The starting design is a nanobody that sits against its target, a bacterial flavin reductase family protein, using its CDR loops and part of its framework. All structures and outcomes here are computed, and none has been tested in the lab.

Target: MITVKDLQPHPLDQVHRLIEPGPVILVTTRHRGIPNVMTNGFNMMVRHDPPLIACTIGPWDHSYQTLVETGECVISVPTADMAATVVDIGNCSGADVDKFEEFDLTAVSAAEVQAPLVAECFANIECRVADSSLVAPYSLFLLEAVRAWTDPSEPQPQLFHHRGDGTFTLDGPTVELKDRMTKWQYLV

Starting nanobody: QVQLVESGGGLVQAGGSLRLSCAASGSILSNSDMGWYRQAPGKQRELVAAISSDGDTNYADSVKGRFTISRDNAKNTVYLQMNSLKPGDTAVYYCNLDLGSAFLFRMYWGQGTQVTVSS

Predicted structure:
């Protein structure tokens, strides 16, 4: 059962921890008051400060127009229990359909942007487009995180990752390798 | 097995009009998104206009109000009506067919058609 999370402020200098594992994400937008949500498997963390995230969003996605026009979105990180729903969201055009109602998702007003948070997702990252120069040639948006939210009751959420062939890997055990990372002690 | 054939390019004076056509054939055309990109010498290929299978359109800022993309799904054909052409519109125009989704980012390209806008 997919349930609403207890979203609390998350430090911007730790946003990279939400994206570096390489999860499947959702991207929300709002056009003229109407929210939309899309599934995104082509994303990466780019920089710690400012926290920059890259997403490939093609012109075939309804959210592309909205993101170009508004410059704002929310990146939402679902947990593995949502995987089937997240795949179904990715199959659906949002042009005339309220995907939040269709998929029983709860839109929550964001603090900094007009795009909604997804209350069922472990993490929500409010973003503004920092650089759109690669949109026309590569469909690549660079997004700056301006506010972030996580559920602190889930310190190690189980995420899921597309393998490129329709199969998905879930998170496995964590190993501690900090002592081998000789430069790590200088990162703050 | 996807084939894209562009037509309608040529030489035109500034302020003139051209209509590009792109016919798509092959086994994977239903519900595909289509579009036009262009590449001027020494520049990256860039989006000009896109149209979804449902008819939603996207335009580059540089062409809004001057270019119109449309499609005829019965013929699997996309069109680009280019009005008020400027010398800066000179480029090779490529039709594309997109099989993009949340987890698939695959584009097919035509051979391109030259558009030259003289001053």
């Amino acid at each position: 059962m997919i349930t609403v999370k207890d979203l609390q402020p998350h430090p911007l200098d730790q946003v990279h921890r939400l994206i570096e594992p390489g999860p499947v994400i959702l991207v929300t937008t709002r056009h003229r008051g109407i929210p939309n949500v899309m599934t995104n498997g082509f994303n990466m963390m780019v920089r710690h400060d400012p926290p920059l995230i890259a997403c490939t969003i093609g012109p075939w996605d309804h959210s592309y127009q909205t993101l170009v026009e508004t410059g704002e979105c929310v990146i939402s990180v679902p947990t593995a229990d949502m995987a089937a729903t997240v795949v179904d969201i990715g199959n659906c055009s949002g042009a005339d359909v309220d995907k939040f109602e269709e998929f029983d998702l709860t839109a929550v007003s964001a603090a900094e942007v007009q795009a909604p948070l997804v209350a069922e997702c472990f993490a929500n990252i409010e973003c503004r487009v920092a650089d759109s120069s690669l949109v026309a040639p590569y469909s690549l948006f660079l997004l700056e995180a301006v506010r972030a939210w996580t559920d602190p009751s889930e310190p190690q959420p189980q995420l899921f990752h597309h393998r490129g062939d329709g199969t998905f890997t879930l998170d496995g055990p964590t190993v501690e390798l900090k002592d081998r990372m000789t430069k790590w002690q200088y990162l703050v | 097995q996807v084939q894209l054939v562009e037509s309608g390019g040529g030489l035109v004076q500034a302020g003139g009009s051209l209509r590009l056509s792109c016919a798509a054939s092959g086994s994977i055309l239903s519900n595909s998104d289509m579009g036009w990109y262009r590449q001027a010498p020494g520049k990256q290929r860039e989006l000009v206009a896109a149209i979804s299978s449902d008819g939603d359109t996207n335009y580059a800022d540089s062409v809004k109000g001057r270019f119109t993309i449309s499609r005829d799904n019965a013929k699997n054909t996309v069109y680009l009506q280019m009005n008020s052409l400027k010398p800066g519109d000179t480029a090779v125009y490529y039709c594309n067919l997109d099989l993009g989704s949340a987890f698939l980012f695959r584009m097919y390209w035509g051979q391109g058609t030259q558009v030259t806008v003289s001053s």

Numbering runs sequentially along each chain, with no antibody scheme. In CDR3, Ala102 makes a backbone-to-backbone hydrogen bond with target Gly41, and Phe103 lies among the target's Val24, Thr39, Gly41, Val87, His162 and Phe168. The binder's Asp33, Asp98, Phe105 and Met107 gather around Trp60, on a target loop. From CDR2, Ala50 and Asn58 meet target Pro59, while framework residues Gln44, Glu46 and Leu47 lie along the target loop from Ala136 to Tyr138.

The first step, F105R in CDR3, is predicted to stabilize the complex. The phenylalanine rests against target Phe42, Thr56, Gly58, Trp60 and Ser139. Arginine keeps only Phe42 as a packing partner but hydrogen-bonds to the backbone of Thr56, while binder Met107 slips off Trp60. Its long stem and polar tip seem to suit a site offering both a ring and a backbone acceptor. This becomes the working design.

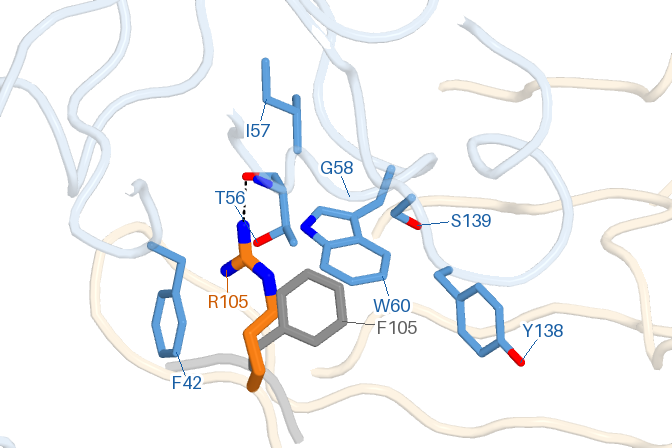
F105R beside target Phe42, Thr56 and Trp60, with the old side chain in gray, the new one in orange and the target's residues in blue. Here and below, any dashes link polar atoms that lie close in one sampled model; only those that persist from model to model count as bonds in the text.

Next comes F103S, which ranks far worse. The ring fills a largely nonpolar site formed by target Val24, Thr39, Gly41, His162 and Phe168, and with serine there is no reliable prediction of how the binder sits. A small polar side chain presumably leaves this site empty, which suggests that Phe103 is an anchor.

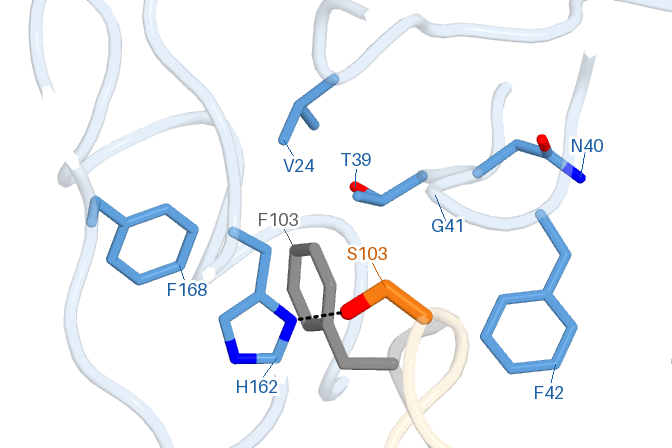
F103S among target Val24, Thr39, His162 and Phe168.

One position along, L104F is predicted to diminish binding. Both side chains only graze target Phe42, so the added ring finds no new packing. Binder Arg105 gains a hydrogen bond to target Ser139, but Phe103 loses touch with target Gly41, hinting that the bulk disturbs its neighbor. Leucine stays.

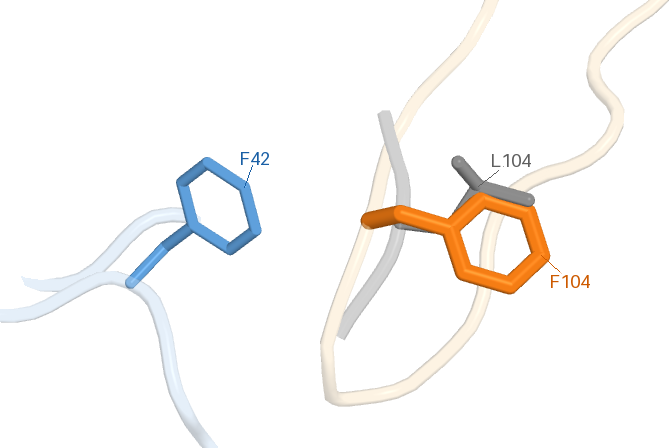
L104F next to target Phe42.

With A102K, the design ranks worse. Lysine keeps alanine's packing on target Thr39 and its backbone bond to Gly41, then adds contacts with Met38 and Gly90 and a salt bridge to Asp61. These apparent gains do not explain the result, though fitting a long, charged side chain here may carry a cost.

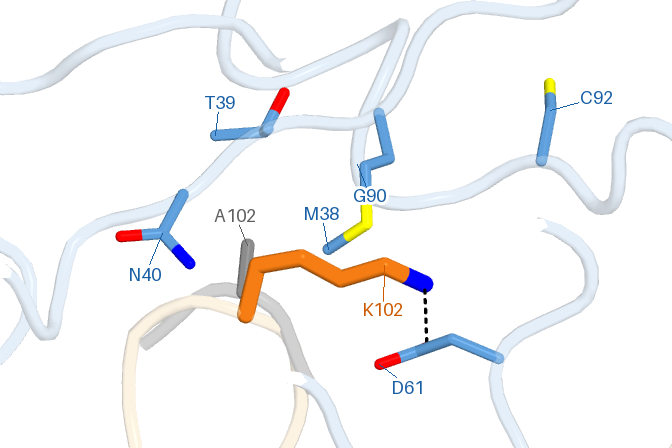
A102K with target Met38, Thr39, Asp61 and Gly90.

A102L, at the same position, is predicted to destabilize the complex severely. Leucine touches target Met38 but gives up Thr39 and the backbone bond to Gly41. Binder Phe103 also loses Gly41, and Asn58 loses target Tyr64. The branched side chain probably pushes CDR3 out of register, so alanine is kept.

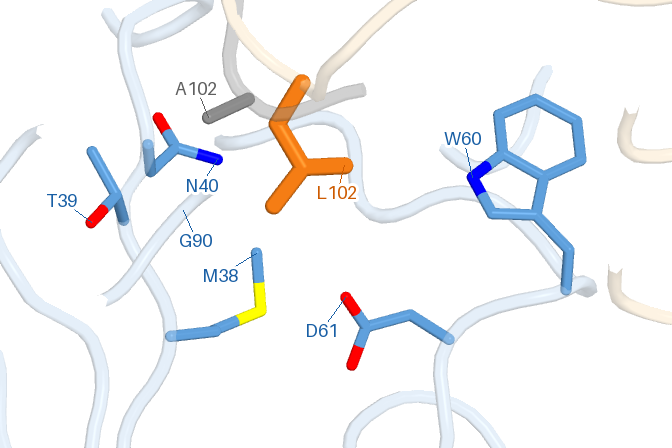
A102L near target Met38, Thr39 and Gly90.

Over in CDR2, D56Y is predicted to boost binding. The aspartate only brushes target Ser93 and Ala95, whereas tyrosine packs against Trp60 and His62. An aromatic ring is a natural partner for those two, and it likely buries surface that a short carboxylate cannot. Tyr56 joins Arg105 in the working design.

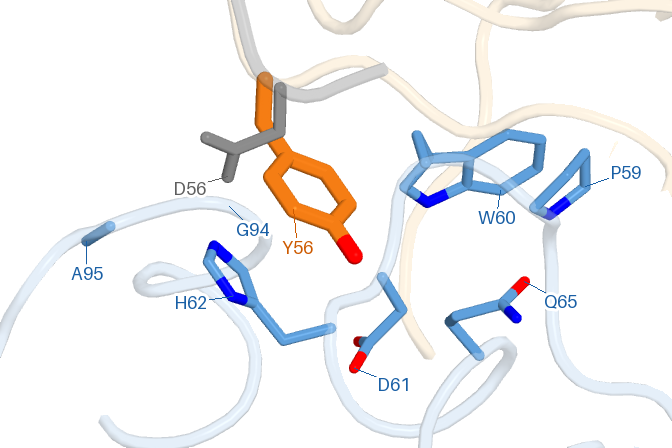
D56Y with target Trp60, His62 and Ala95.

S32A in CDR1 leaves the ranking about where it is. Neither residue holds a lasting contact with the target, so losing the hydroxyl has little to affect. Elsewhere, binder Arg105 gains a hydrogen bond to target Thr56, and a salt bridge that the working design makes from its Lys64 to target Glu69 disappears. Serine is retained.

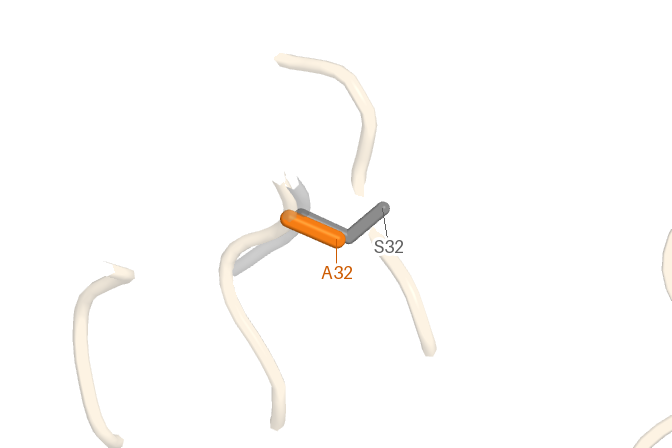
S32A, with no target residue close enough to be drawn.

The next step combines Y56L, G100F, A102M and F103L, and it ranks much worse. Leu56 trades target Trp60 and His62 for Ala95. Phe100 finds no stable partner, where glycine skims Trp60. Met102 reaches target Gly90 but loses Thr39 and the backbone bond to Gly41. Leu103 retains much of the phenylalanine's site and adds a backbone hydrogen bond to His162, yet misses Gly41 and Val87. New contacts from binder Ala50 to Trp60 and Asp54 to Ser93 do not compensate. No single replacement can be blamed, although the result agrees with the earlier trouble at position 102. None is carried forward.

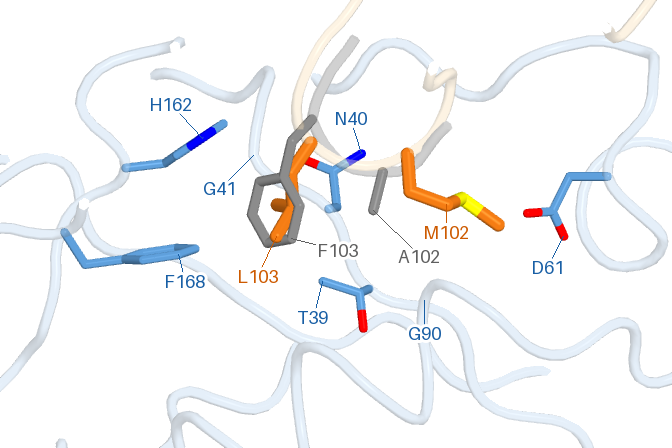
F103L and A102M, with target Thr39, Gly41, Gly90, His162 and Phe168.

For D33P in CDR1, predicted binding is essentially unchanged. Proline leans on target Trp60 just as aspartate does, so this contact apparently needs no charge. The bridge from binder Lys64 to target Glu69 again vanishes at no evident cost. The working design keeps Asp33.

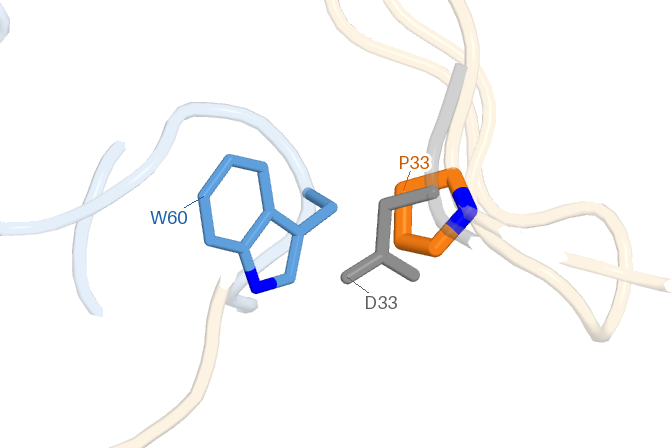
D33P against target Trp60.

A102D is predicted to destabilize the complex. Aspartate preserves the bond to target Gly41 and the packing on Thr39, adding a hydrogen bond to the Thr39 backbone and contact with Gly90. However, it sits close to the like charge of target Asp61, while binder Phe103 loses Gly41, Leu47 loses Ala136, and the Lys64 bridge goes. Repulsion may contribute, but since lysine also fares worse, size is the likelier common problem.

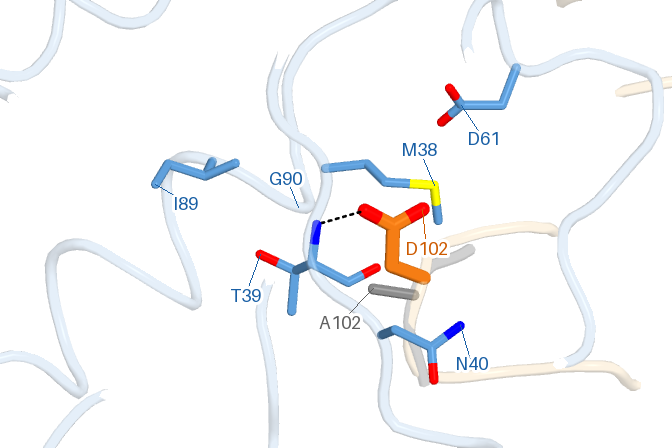
A102D near target Thr39, Asp61 and Gly90.

A102L is then tried with Tyr56 present, and it ranks far worse here too. Leucine stays on target Thr39 this time, but the backbone bond to Gly41 breaks, Phe103 leaves Gly41, and binder Leu47 comes away from target Ala136. Every larger residue tried at 102 does worse than alanine, and the largest drops coincide with losing that backbone bond.

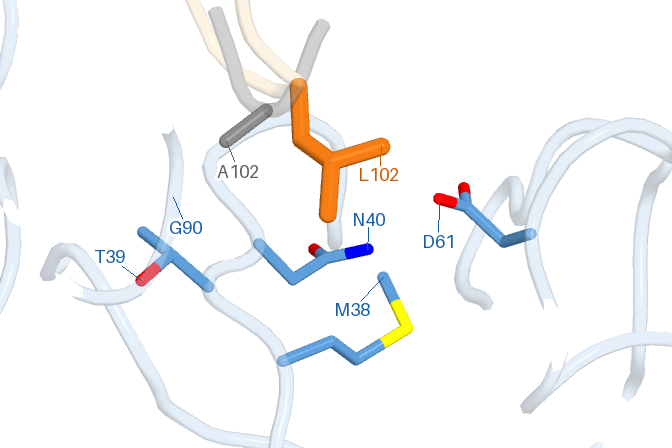
A102L with target Met38, Thr39 and Asp61.

Y56F makes no appreciable difference to the ranking. Phenylalanine covers target Trp60 and His62 as tyrosine does, which suggests that the ring supplies the benefit and the hydroxyl is dispensable. Tyrosine remains.

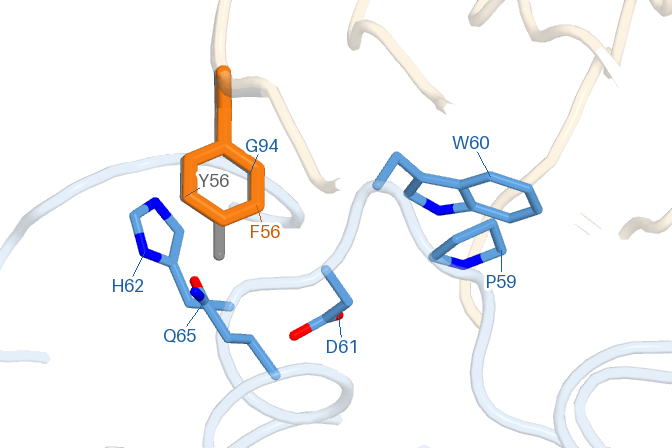
Y56F beside target Trp60 and His62.

Made together in CDR3, D98A, G100S, L104S and R106I are predicted to stabilize the complex. Ala98 keeps the aspartate's contact with target Trp60 without its charge, and Ser100 packs on that ring where glycine only skims it. Ser104, like leucine, just grazes target Phe42, and position 106 has no lasting contact as either arginine or isoleucine.

Around them, binder Met34 gains a backbone hydrogen bond to Trp60, and Ala50 now packs on that tryptophan. Arg105 drops a Trp60 contact it has in the working design and regains its bond to the Thr56 backbone, while the Lys64 bridge is lost. A closer fit around Trp60 is a plausible explanation, but the credit cannot be divided. All four replacements enter the working design.

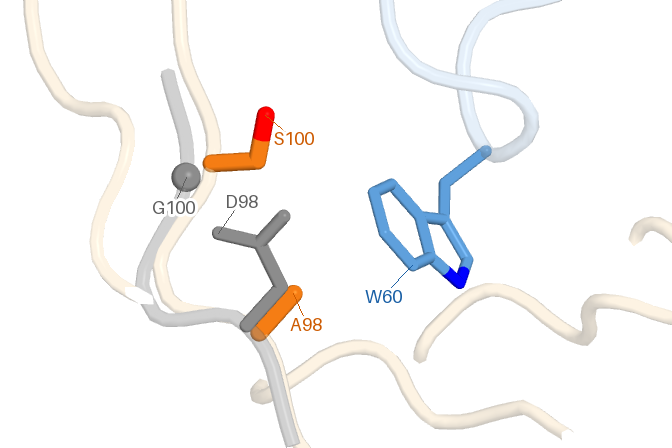
D98A and G100S around target Trp60.

Restoring the original residue with R105F has no clear effect on predicted binding. Arginine packs on target Phe42 and Thr56 and hydrogen-bonds to Thr56, including its backbone. Phenylalanine instead spreads over Thr56, Gly58, Trp60 and Ser139. Polar bonding and broader packing seem to be worth about the same here, so arginine's earlier advantage may depend on its surroundings. Arg105 stays.

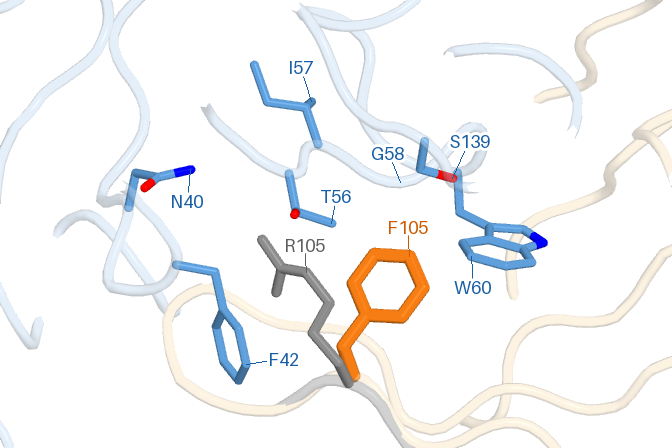
R105F among target Phe42, Thr56, Gly58, Trp60 and Ser139.

A step combining M34I, S52D, D54N and S104Q is predicted to diminish binding. Ile34 lacks methionine's backbone bond to target Trp60. Asp52 presses on that ring, which serine hardly reaches, and binder Ala50 and Tyr56 both lose contact with it. Asn54 swaps a glancing contact with target Ser93 for a hydrogen bond to Asp96, while Gln104 remains at the fringe of Phe42. A disrupted fit around Trp60 may be responsible, though no replacement is isolated. The set is dropped.

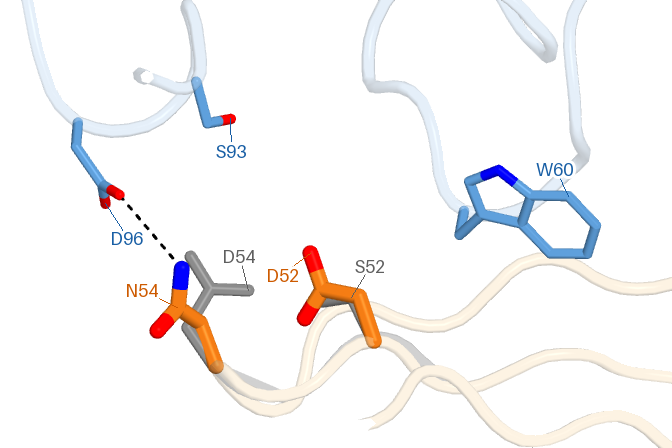
D54N and S52D with target Trp60, Ser93 and Asp96.

With I51A in CDR2, the ranking holds about level. Both residues are only marginally in touch with target Trp60, so the larger side chain seems to add little to the interface. Isoleucine is kept.

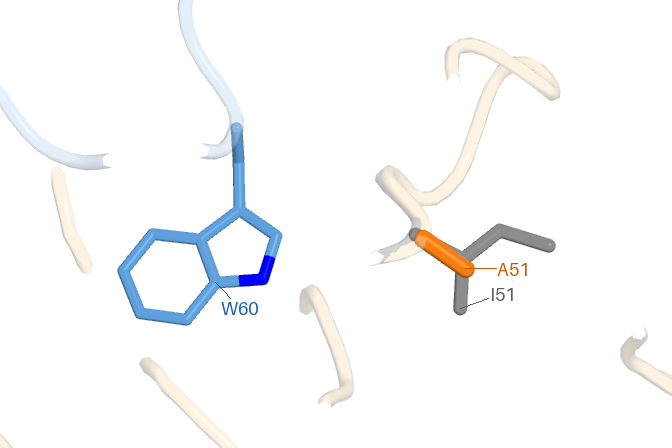
I51A near target Trp60.

S52A is likewise predicted to leave binding much the same. Alanine rests on target Trp60 more fully than serine does, but this small nonpolar contact brings no discernible gain, and serine stays.

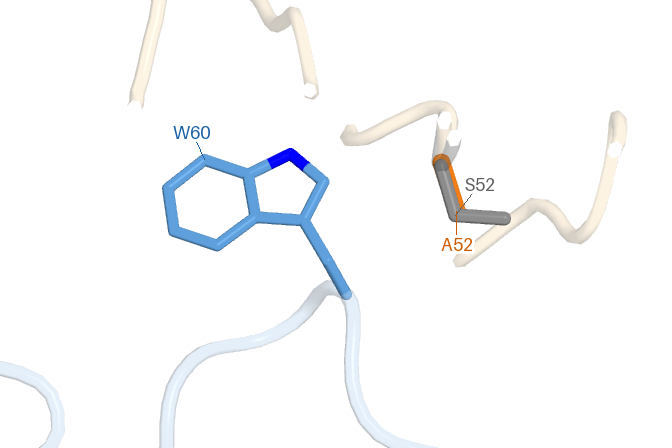
S52A next to target Trp60.

The best design overall carries D56Y, D98A, G100S, L104S, F105R and R106I. It ranks far better than the starting nanobody, and its interface is predicted with confidence.

Final sequence: QVQLVESGGGLVQAGGSLRLSCAASGSILSNSDMGWYRQAPGKQRELVAAISSDGYTNYADSVKGRFTISRDNAKNTVYLQMNSLKPGDTAVYYCNLALSSAFSRIMYWGQGTQVTVSS

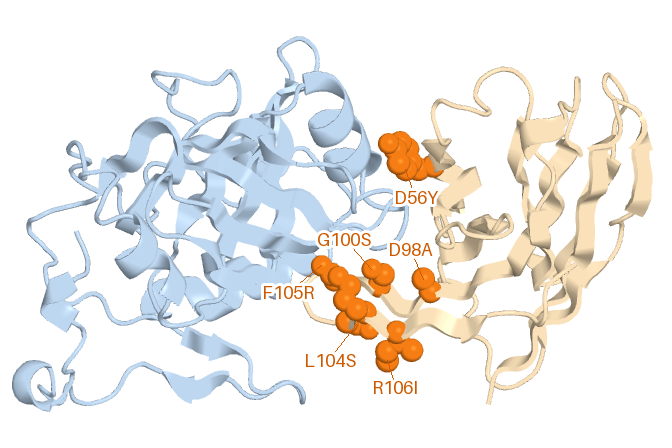
The whole final complex, with the target in pale blue, the binder in pale orange and the side chains that differ from the start as orange spheres.

For this target, the predictions favor a small residue at binder position 102 followed by a large hydrophobic one at 103. Alanine permits the backbone bond to target Gly41, while phenylalanine fills the site by Val24, Thr39, His162 and Phe168. They also favor surrounding target Trp60, with an aromatic ring at binder position 56 that reaches His62 as well. In the best design, small side chains at 50, 98 and 100 and the backbone of Met34 add to that fit, though their individual contributions are untested. Position 105, by target Thr56, accepts arginine or phenylalanine in the final setting. Binder Gln44, Glu46, Leu47 and Asn58 make contacts in both the starting and final designs but are never varied, while positions 32, 33, 51 and 52 tolerate the single replacements tried.

The predictions argue against enlarging Ala102, whether with a charged or a nonpolar residue, against a small polar residue at 103, and against a bulky ring at 104. Extra salt bridges and hydrogen bonds are no assurance of better predicted binding, especially when the contacts around target Gly41 or Trp60 suffer.